A nanobody against a helix-turn-helix protein from Bacillaceae

The target is a sigma factor-like helix-turn-helix DNA-binding protein from Bacillaceae; the sequence used may be only one domain of it. The binder is a nanobody, a single antibody domain that reaches its target mainly through three loops, CDR1, CDR2 and CDR3. Nothing here was measured: the structures are a model's predictions, and each effect comes from comparing how that model scores the interfaces. Residues are numbered sequentially along each chain as shown.

Target sequence: MGAVSIDIAANGRRLESAFPLHTVEGVESFLEKLVSLEELKYTAGDYDVTIWLVDFYEALYEAKLSQAEKKIVYFLYFEGYRQKDLTEMFGYHKNTVNTLKKRAILKLAKYYDEIRQLEVNF

Starting nanobody: EVQLVESGGGLVQPGGSLRLSCAASGRTRSVLVMAWFRQAPGQEREFVAGIILLLDSPLYADSVRGRFTNSRDNSKNTLYLQMNSLRAEDTAVYYCAAGLFRRLSDKESADAYDYWGQGTLVTVSS

Structure prediction before any mutation:
């Protein structure tokens, strides 16, 4: 459990300050914390976290992920399966799950980067 | 906040068909799973069919597999349940349900769902 990510609600920080979603690292960190953020929504009633989650779920539909990429993201981060489990479940090559994961994360980061650039340009 | 409105219930003879509709409105992009449950008098709500929206992946209870079909209109946030080969035991109030997110949740459990419609009655008379 990372010391930084769960304190977001206590500090009242914006999503971009905690998770720079225009970067691969930011998207991956957000995905890894997805379940903890959903639990915070239910237990703390944090409306900022709820808005962040809704915006991210919209990004999943808008970032042009392939069906395979959506499937991998869903089972890894929504259902909590390990990559090893998905390789066996879907009959993939040993590196396929990680490749699909990385492509999905990159597409999400590009989506957020495009939005960020539009905001800069008035 | 999500609002669900069911329609399409009615009286039908055994062997007949009905198509139920569930119109979703509000913050529907946060909905991750939708489902149909049914409840006969004196019984608990029973899972009938569901769909994982991100994957467009249907789920069916064993009792309806092959007879009922989930489908949806992605552009209209409407879930449909086509019910064929209806039997007397399918008589129930049918409820549409929507779930936002539940870690490790059983999607066939009513506890996995955050929003519910008011229900539509299906009666299959012998």
């Amino acid at each position: 459990m990372g010391a930084v990510s769960i304190d977001i609600a206590a500090n009242g920080r914006r999503l971009e300050s905690a998770f720079p979603l225009h970067t691969v690292e930011g998207v991956e960190s957000f995905l890894e914390k997805l379940v903890s953020l959903e639990e915070l929504k239910y237990t703390a009633g944090d409306y900022d976290v709820t808005i962040w989650l809704v915006d991210f779920y919209e990004a999943l539909y808008e970032a042009k992920l392939s069906q395979a990429e959506k499937k991998i993201v869903y089972f890894l981060y929504f259902e909590g399966y390990r990559q090893k489990d998905l390789t066996e479940m879907f009959g993939y090559h040993k590196n396929t799950v990680n490749t699909l994961k990385k492509r999905a994360i990159l597409k999400l980061a590009k989506y957020y980067d495009e939005i960020r650039q539009l905001e800069v340009n008035f | 906040e999500v609002q669900l409105v069911e329609s399409g219930g009615g009286l039908v003879q055994p062997g007949g068909s009905l198509r139920l509709s569930c119109a979703a409105s509000g913050r529907t992009r946060s909905v991750l799973v939708m489902a149909w449950f049914r409840q006969a008098p004196g019984q608990e709500r029973e899972f009938v069919a569901g769909i994982i929206l991100l994957l467009d992946s249907p789920l069916y209870a064993d009792s309806v597999r092959g007879r009922f079909t989930n489908s949806r209109d992605n552009s209209k946030n409407t879930l449909y349940l086509q019910m064929n080969s209806l039997r007397a035991e399918d008589t129930a109030v049918y409820y549409c349900a929507a779930g936002l997110f539940r870690r490790l949740s059983d999607k066939e459990s009513a506890d996995a769902y955050d929003y519910w419609g008011q229900g539509t009655l299906v009666t299959v008379s012998s």

In the modelled complex, the starting nanobody lies against a largely helical surface of the target. From CDR1, Arg29 packs on the target's Glu58 and forms a salt bridge with it, while Leu32 packs on Phe78. From CDR2, Ile52 packs on Tyr74, Leu54 on Leu60, Tyr61 and Lys70, and Leu55 on Lys70, Lys71 and Tyr74. From CDR3, Phe101 packs on Val35, Glu38 and Phe78, Arg102 packs on Tyr42, Asp114 hydrogen-bonds to Tyr42, and Lys107 forms a salt bridge with Glu79. The surface is thus a mixture of greasy, aromatic and charged patches. This design is the first reference; each mutant below is compared with the best design so far.

Mutant: Arg29Trp with Ile52Met; predicted classification: strongly affinity-reducing. In the reference, Arg29 in CDR1 pairs its positive charge with Glu58 of the target, and Ile52 in CDR2 packs on Tyr74. Tryptophan cannot form that salt bridge, which may contribute to the loss. The model does not place this mutant reliably, however, so its new contacts cannot be read and the two substitutions cannot be separated. The reference stands.

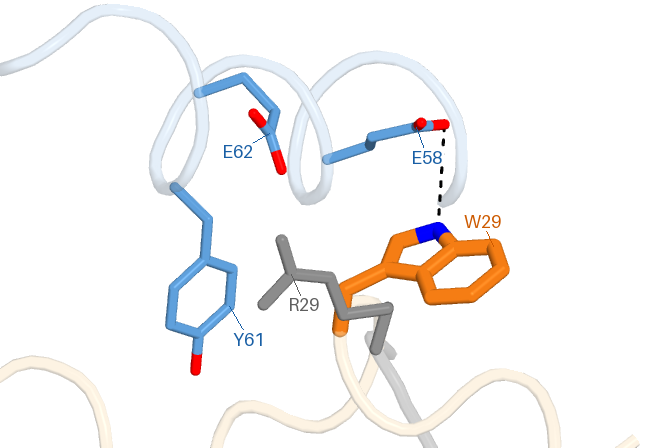
Close-up of Arg29Trp, with the old side chain in gray, the new one in orange and the target's Glu58, Tyr61 and Glu62 in blue. In every panel, a dashed line is a polar contact in that particular model; a bond that most other predictions lack is treated as absent in the text.

Predicted binding after Arg103Leu, Leu104Arg and Ser105Ala is stronger. All three residues sit in CDR3, where Arg103 and Ser105 have no steady target contact and Leu104 only grazes Glu79. Leu103 now packs on Leu34, Val35, Glu38 and Phe78, and its backbone hydrogen-bonds to Glu38. Arg104 packs on Glu79, its side chain hydrogen-bonds to that residue's backbone, and its own backbone bonds with that of Phe78. Ala105 still touches nothing steadily, and Arg102 loses Tyr42. Leucine probably suits the nonpolar residues here better than arginine does, though the three substitutions are not tested apart. This mutant becomes the reference.

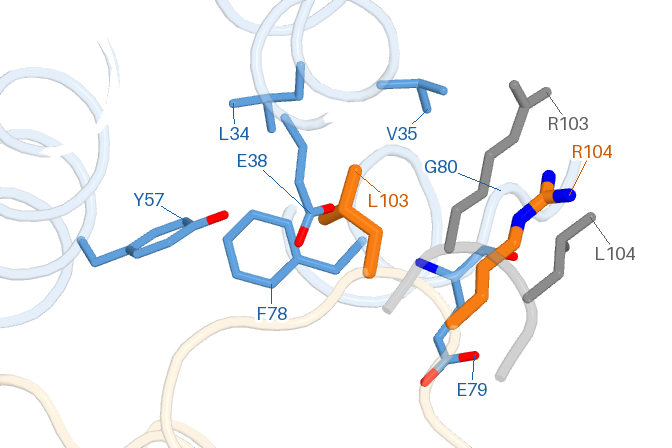
Close-up of Arg103Leu and Leu104Arg, with the target's Leu34, Val35, Glu38, Tyr57, Phe78, Glu79 and Gly80.

Following Arg29Trp and Arg104Tyr, predicted binding to the target is greatly reduced. In the current reference, Arg29 makes only slight contact with Glu58 and Tyr61, whereas Arg104 holds Phe78 and Glu79. Trp29 packs on the target's Val54, but Tyr104 makes no steady contact, so the hydrogen bonds and packing of Arg104 vanish. Leu103 beside it also loses Glu38. The lost contacts at position 104 probably outweigh the one gained in CDR1, although the substitutions come as a pair. The reference is unchanged.

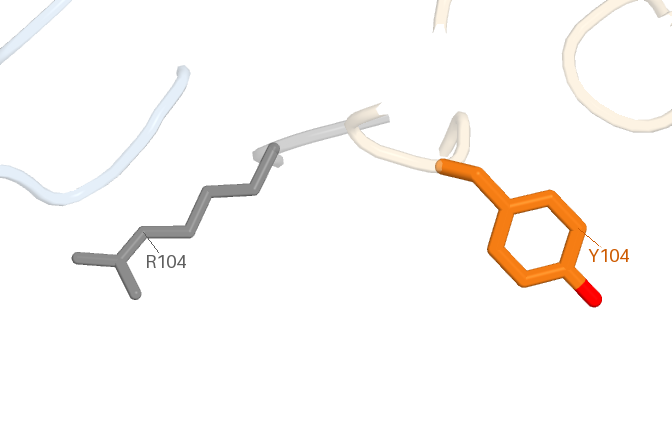
Close-up of Arg104Tyr, with the old binder laid onto the new pose and no target residue close enough to be drawn.

Arg29Leu with Leu32Gln is likely, relative to the reference, beneficial for binding the target. Both positions are in CDR1. Leu29 packs on Glu58 and Tyr61, where Arg29 had only slight contact. Gln32 merely grazes Tyr61, Tyr74 and Phe78, whereas Leu32 packed on Phe78. Elsewhere, the binder's Leu53 and Phe101 gain packing on Tyr61, while Leu103 loses its backbone hydrogen bond to Glu38. The fuller nonpolar contact around Tyr61 may explain the predicted gain, but the share owed to each substitution is unknown. The pair is carried forward in the new reference.

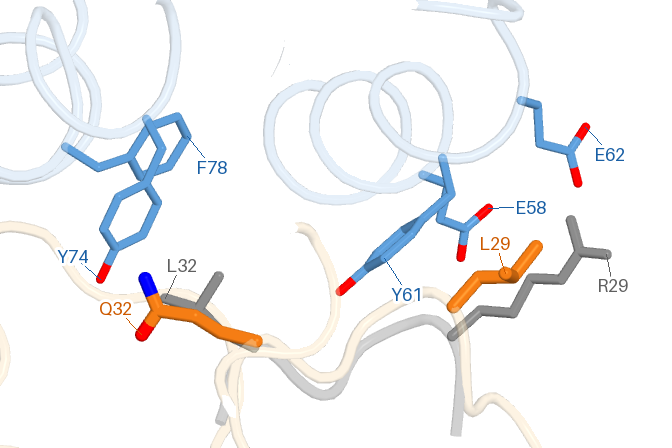
Close-up of Arg29Leu and Leu32Gln, with the target's Glu58, Tyr61, Glu62, Tyr74 and Phe78.

Mutant: Leu54Met, Leu55Thr and Leu103Ile; predicted classification: affinity-reducing. In CDR2, Met54 keeps Leu60 and Lys70 and gains Val73 and Tyr74, but gives up Tyr61. Thr55 keeps its backbone hydrogen bond to Gln67 and its packing on Lys71 and Tyr74, yet loses Lys70 and Phe75. In CDR3, Ile103 loses Val35. Threonine is smaller and more polar than leucine, which may account for the thinner packing at position 55. With three substitutions at once, none can be singled out, and the reference is kept.

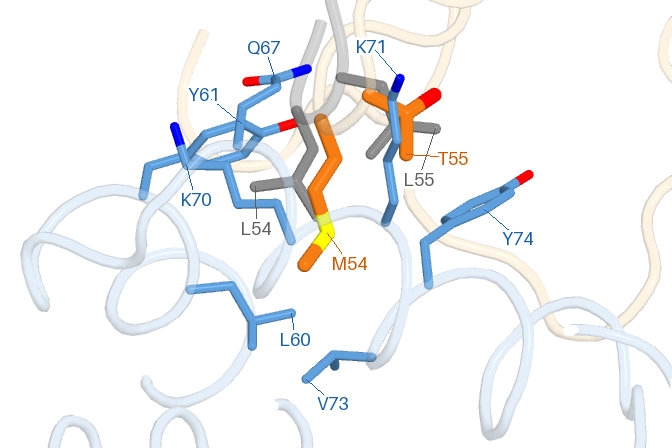
Close-up of Leu54Met and Leu55Thr, with the target's Leu60, Tyr61, Gln67, Lys70, Lys71, Val73 and Tyr74.

Predicted binding after Ser30Ile and Leu55Tyr is weaker. Ser30, in CDR1, has no steady contact, and Ile30 only grazes Val54 and Tyr57. In CDR2, Tyr55 keeps every contact listed for Leu55: the backbone hydrogen bond to Gln67 and the packing on Lys70, Lys71, Tyr74 and Phe75. The losses lie elsewhere. Val31 drops its backbone hydrogen bond to Tyr61, Leu53 leaves Tyr61, and Phe101 trades Tyr57 for Val35 and Glu38, while Gln32 gains Phe78. The contacts at the substituted positions do not explain the result. The reference remains.

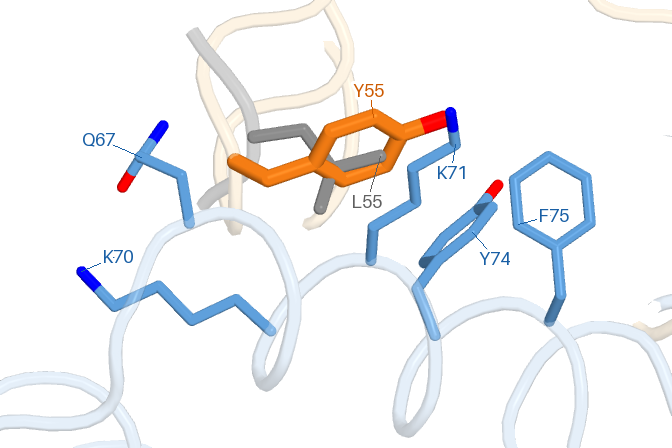
Close-up of Leu55Tyr, with the target's Gln67, Lys70, Lys71, Tyr74 and Phe75.

Following Leu29Tyr and Ile52Phe, predicted binding to the target is sharply reduced. The substitutions put aromatic rings in place of Leu29, which packs on Glu58 and Tyr61, and of Ile52, which packs on Tyr74. The model finds no reliable placement for the mutant, so there are no new contacts to interpret. The added bulk may be hard to fit at one or both positions, but nothing here shows which. The reference does not change.

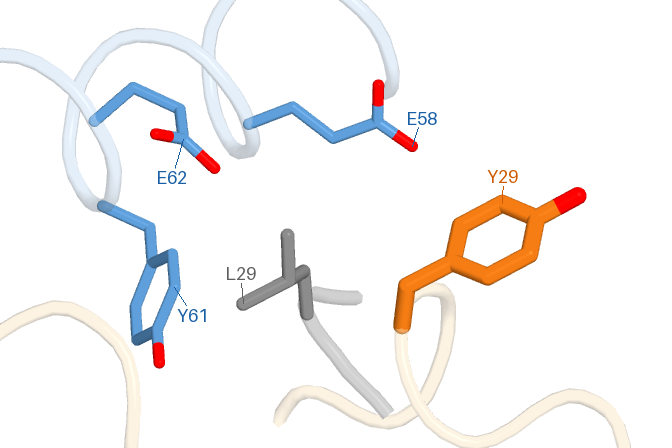
Close-up of Leu29Tyr, with the target's Glu58, Tyr61 and Glu62.

Ile52Leu with Arg102Pro is likely, relative to the reference, strongly detrimental to binding the target. Ile52 packs on Tyr74 from CDR2, while Arg102 in CDR3 only grazes Phe78. Leucine is close to isoleucine in size and greasiness, whereas proline removes a charge and stiffens the loop, so proline may be the more disruptive change. That remains a guess, because the mutant's pose is again too uncertain to read. The reference is retained.

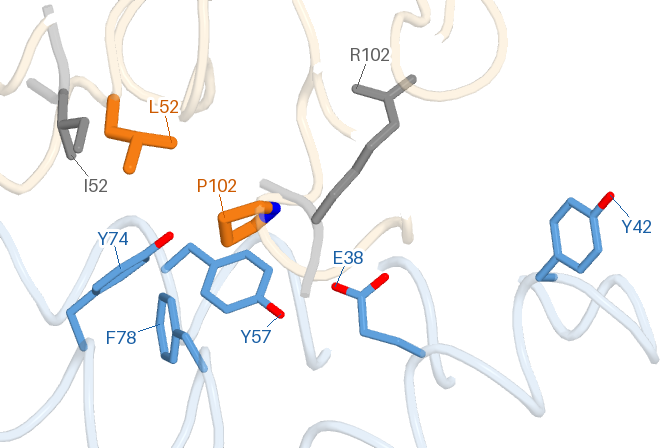
Close-up of Ile52Leu and Arg102Pro, with the target's Glu38, Tyr42, Tyr57, Tyr74 and Phe78.

Mutant: Leu29Tyr with Arg102Val; predicted classification: strongly affinity-reducing. This time the pose can be read. Tyr29 keeps its packing on Glu58 but loses Tyr61, and Val102 has no steady contact. Leu53 also leaves Tyr61, Leu54 loses Leu60, and Leu55 loses Lys70. There are gains as well: Gln32 packs on Tyr57, Phe101 on Glu38, and the backbone of Leu54 hydrogen-bonds to Tyr61. The loss of nonpolar packing in CDR1 and CDR2 probably matters more, though neither substitution is isolated. The reference holds.

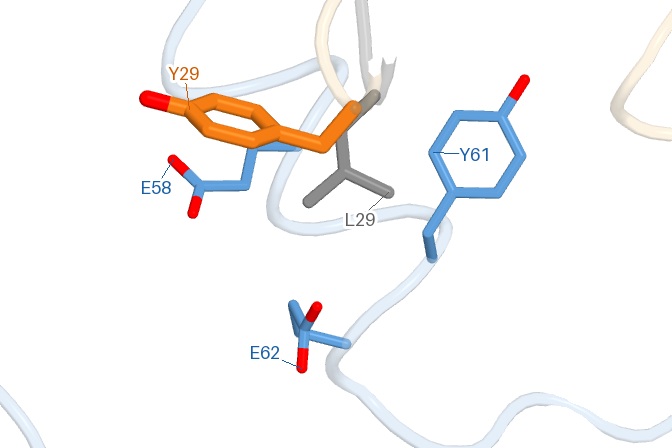
Close-up of Leu29Tyr, with the target's Glu58, Tyr61 and Glu62.

Predicted binding after Gln32Ser and Leu54Tyr is weaker. In CDR2, Tyr54 looks well placed: it keeps Leu60, Tyr61 and Lys70, adds Tyr74, and its side chain hydrogen-bonds to the backbone of Leu60. In CDR1, the smaller Ser32 loses even the slight contacts of Gln32. Leu29, Leu53 and Phe101 all lose their packing on Tyr61. Those losses around one aromatic residue may outweigh the local gains of Tyr54. The mutant is not carried forward.

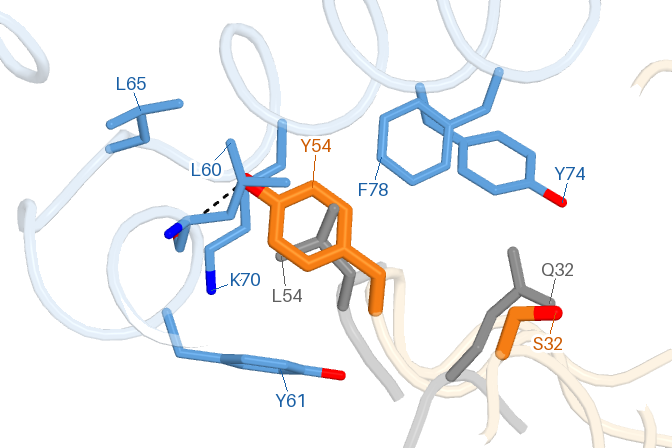
Close-up of Gln32Ser and Leu54Tyr, with the target's Leu60, Tyr61, Leu65, Lys70, Tyr74 and Phe78.

Following Leu54Ala and Phe101Val, predicted binding to the target is greatly reduced. In the reference, Leu54 packs on Leu60, Tyr61 and Lys70, and Phe101 in CDR3 packs on Tyr57, Tyr61 and Phe78. Both replacements are smaller, so they probably leave less side chain to cover these residues. The model cannot settle on a pose, which leaves that explanation unconfirmed and the two effects entangled. The reference is unaltered.

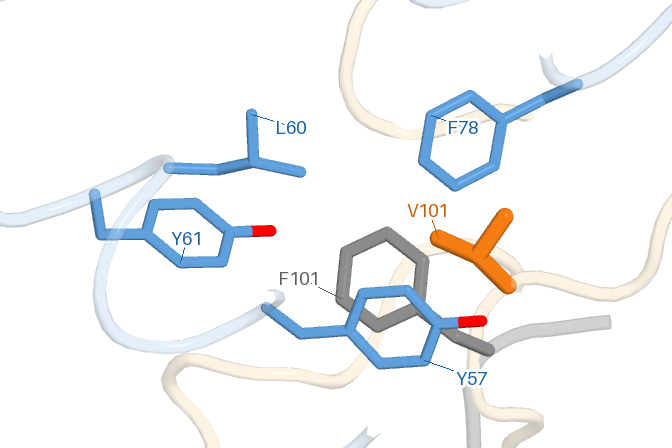
Close-up of Phe101Val, with the target's Tyr57, Leu60, Tyr61 and Phe78.

Gln32Val with Leu103His is likely, relative to the reference, detrimental to binding the target. Val32 still makes only slight contact, with Tyr74 and Phe78. In CDR3, His103 keeps Val35 and gains Glu79, but loses Leu34, Glu38 and Phe78. Histidine is more polar than leucine and probably suits this nonpolar patch less well. Contacts with Tyr61 also disappear from Leu29, Leu53 and the backbone of Val31, while Phe101 gains Val35 and Glu38. The reference carries on as before.

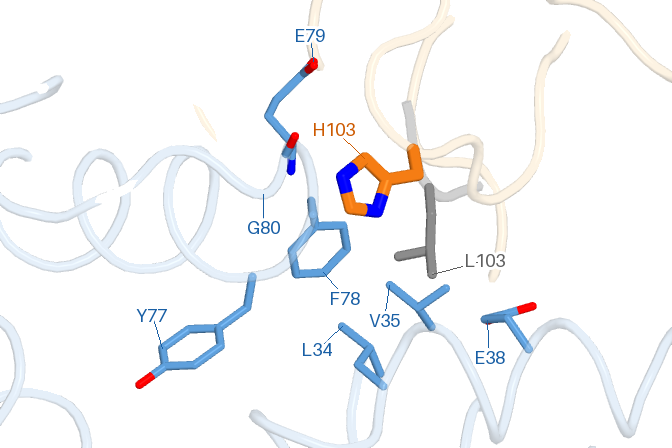
Close-up of Leu103His, with the target's Leu34, Val35, Glu38, Tyr77, Phe78, Glu79 and Gly80.

Mutant: Leu29Ile with Leu54Val; predicted classification: strongly affinity-reducing. Leu29 packs on Glu58 and Tyr61, and Leu54 on Leu60, Tyr61 and Lys70. Both replacements stay nonpolar but branch closer to the backbone, and valine is also shorter. This shape change may be poorly tolerated, yet no dependable pose emerges to show how, and neither substitution can be blamed alone. The reference stays in place.

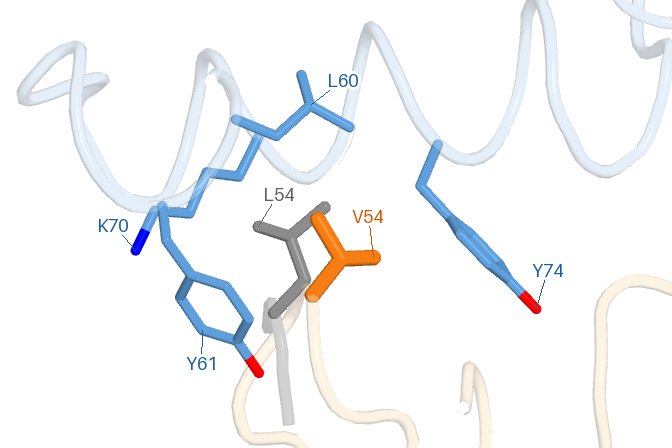
Close-up of Leu54Val, with the target's Leu60, Tyr61, Lys70 and Tyr74.

Predicted binding after Val31Leu and Phe101Pro is stronger. Leu31 keeps the backbone hydrogen bond to Tyr61. In CDR3, Phe101 packs on Tyr57, Tyr61 and Phe78, whereas Pro101 packs on Leu53, Val54 and Tyr57 of the target. The whole pose shifts: Gln32 and Leu54 now pack on Tyr57, and the backbone of Leu54 hydrogen-bonds to Tyr61. In exchange, Leu29 loses Glu58, the binder's Leu53 loses Tyr61, and Leu55 loses its bond to Gln67. The compact, nonpolar proline may allow this closer approach to Tyr57, but the two substitutions are untested apart. This mutant becomes the reference.

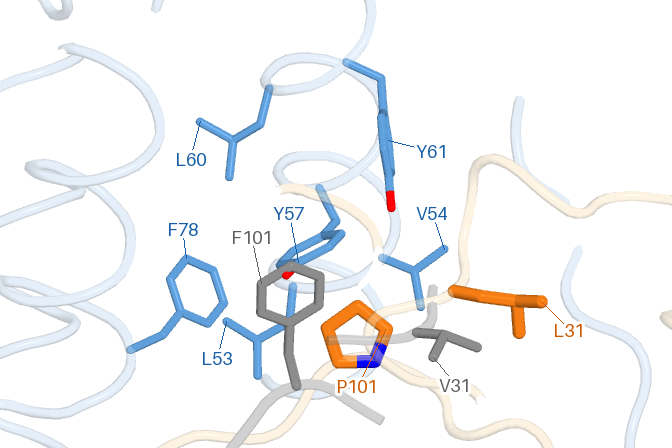
Close-up of Val31Leu and Phe101Pro, with the target's Leu53, Val54, Tyr57, Leu60, Tyr61 and Phe78.

Following Leu31Thr and Leu103Arg, predicted binding to the target is reduced. Thr31 loses the backbone hydrogen bond to Tyr61. Leu103 packs on Glu38, Leu53 and Phe78 in the reference, while Arg103 packs only on Val35; a charged side chain is probably a poor match for this largely nonpolar patch. The pose shifts, and Arg27 gives up its salt bridge with Glu58 to pack on Thr50. Gln32 exchanges Tyr57 for Phe78, Leu54 loses Tyr57, and Ser30 gains it. The reference is maintained.

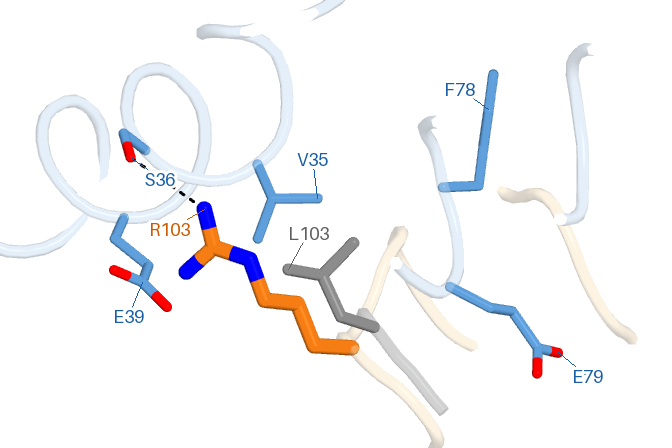
Close-up of Leu103Arg, with the old binder laid onto the new pose and the target's Val35, Ser36, Glu39, Phe78 and Glu79.

Arg27Ala with Ser30Arg and Arg102Tyr is likely, relative to the reference, strongly detrimental to binding the target. Ala27 cannot keep the salt bridge that Arg27 makes with Glu58, but Arg30 forms one with the same residue, so that charge pairing survives from a new position. Tyr102 loses the slight contacts of Arg102 with Leu53 and Phe78. As the pose shifts, Leu29 loses Tyr61, and Gln32 and Leu54 lose Tyr57, while Leu103 gains Val35. The lost packing probably costs more than the relocated salt bridge returns. The reference persists.

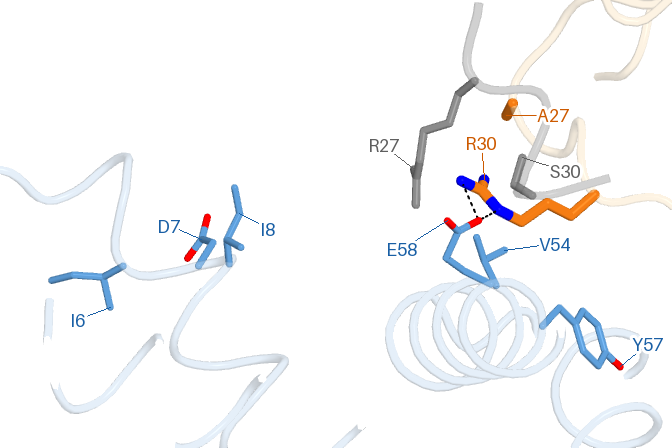
Close-up of Arg27Ala and Ser30Arg, with the target's Ile6, Asp7, Ile8, Val54, Tyr57 and Glu58.

Mutant: Ser30Ala with Leu55Ile; predicted classification: affinity-neutral. Ala30 makes only slight contact, with Val54 and Tyr57, much as Ser30 does with Val54 and Glu58. Ile55 packs on Lys70, Lys71, Tyr74 and Phe75, exactly as Leu55 does. Isoleucine is similar to leucine in size and greasiness, which fits the unchanged contacts. With no predicted gain, the reference is left as it is.

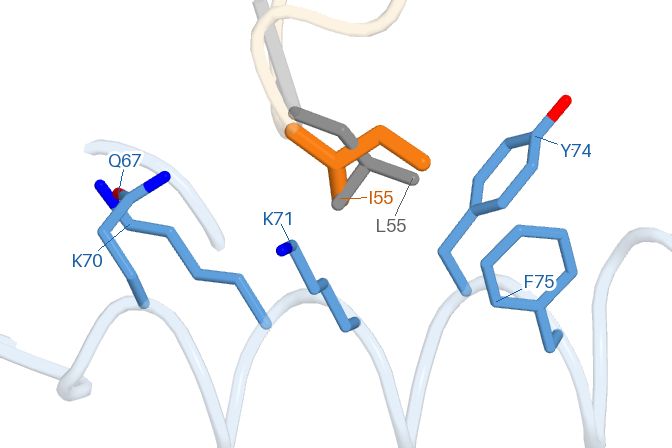
Close-up of Leu55Ile, with the target's Gln67, Lys70, Lys71, Tyr74 and Phe75.

Predicted binding after Leu29Tyr and Leu55Met is weaker. Tyr29 packs on Glu58 instead of Tyr61, and Met55 keeps Lys71, Tyr74 and Phe75 but loses Lys70. Gln32 gains a hydrogen bond to Tyr74, which evidently does not make up the difference in the model. Swapping a nonpolar contact with Tyr61 for one with a charged residue may be part of the cost, though Leu55Met may share in it. The reference is not replaced.

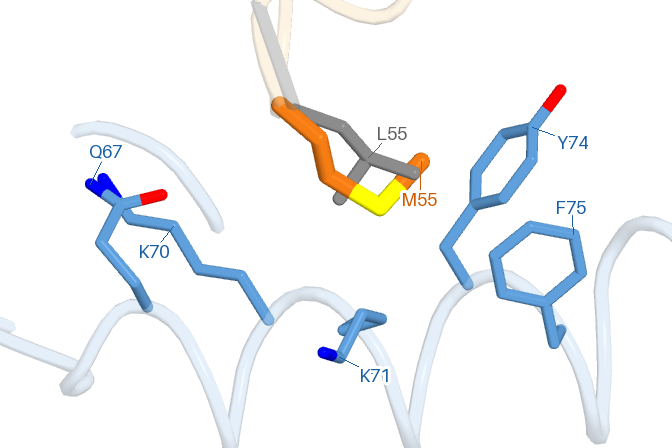
Close-up of Leu55Met, with the target's Gln67, Lys70, Lys71, Tyr74 and Phe75.

The best design overall is therefore the mutant that introduced Val31Leu and Phe101Pro, on top of Arg29Leu, Leu32Gln, Arg103Leu, Leu104Arg and Ser105Ala. Its predicted binding is far stronger than that of the starting nanobody, and the model places its interface with confidence.

Final nanobody: EVQLVESGGGLVQPGGSLRLSCAASGRTLSLQVMAWFRQAPGQEREFVAGIILLLDSPLYADSVRGRFTNSRDNSKNTLYLQMNSLRAEDTAVYYCAAGLPRLRADKESADAYDYWGQGTLVTVSS

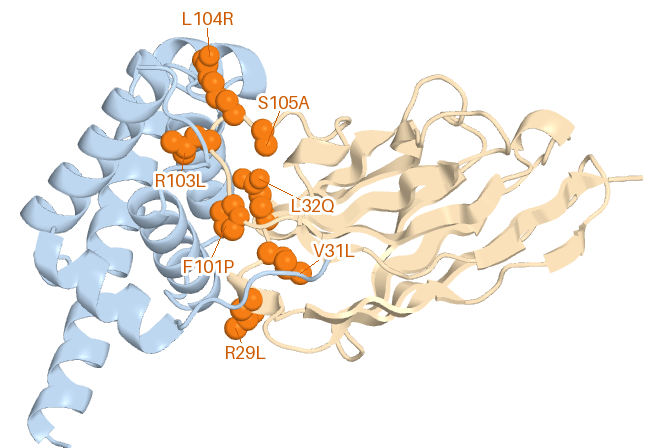
The whole final complex, with the target in pale blue, the binder in pale orange and the side chains that differ from the start as orange spheres.

The predictions favor a binder that offers this target a nonpolar core with charged contacts around it. In CDR2, Leu54 covers Tyr57, Leu60, Tyr61 and Lys70, and methionine, tyrosine, alanine and valine all fare worse there, though always alongside another substitution. Leu55 covers Lys70, Lys71, Tyr74 and Phe75; isoleucine appears to serve equally well, whereas mutants with threonine, tyrosine or methionine lose ground. Ile52, on Tyr74, is best left alone, since mutants with methionine, phenylalanine or leucine all do far worse.

In CDR1, position 29 favors leucine against Tyr61; mutants with tryptophan, tyrosine or isoleucine there all fall behind. Leu31 holds Tyr61 through its backbone, and Gln32 packs on Tyr57. In CDR3, position 103 calls for leucine against Glu38, Leu53 and Phe78, with isoleucine, histidine and arginine all appearing in weaker mutants. Pro101 packs on Leu53, Val54 and Tyr57, but its benefit is known only together with Val31Leu.

Positive charge is favored where the target is acidic: Arg27 at Glu58, and Arg104 and Lys107 at Glu79. Arg102 is a caution, because mutants with proline, valine or tyrosine there are all far weaker, although it touches the target only slightly and its contacts do not say why. The predictions advise against trading the leucines for polar, charged or bulkier side chains, and against giving up contacts with Tyr57 and Tyr61. Most substitutions were tested in company, so these preferences are guides to the next design, not settled rules.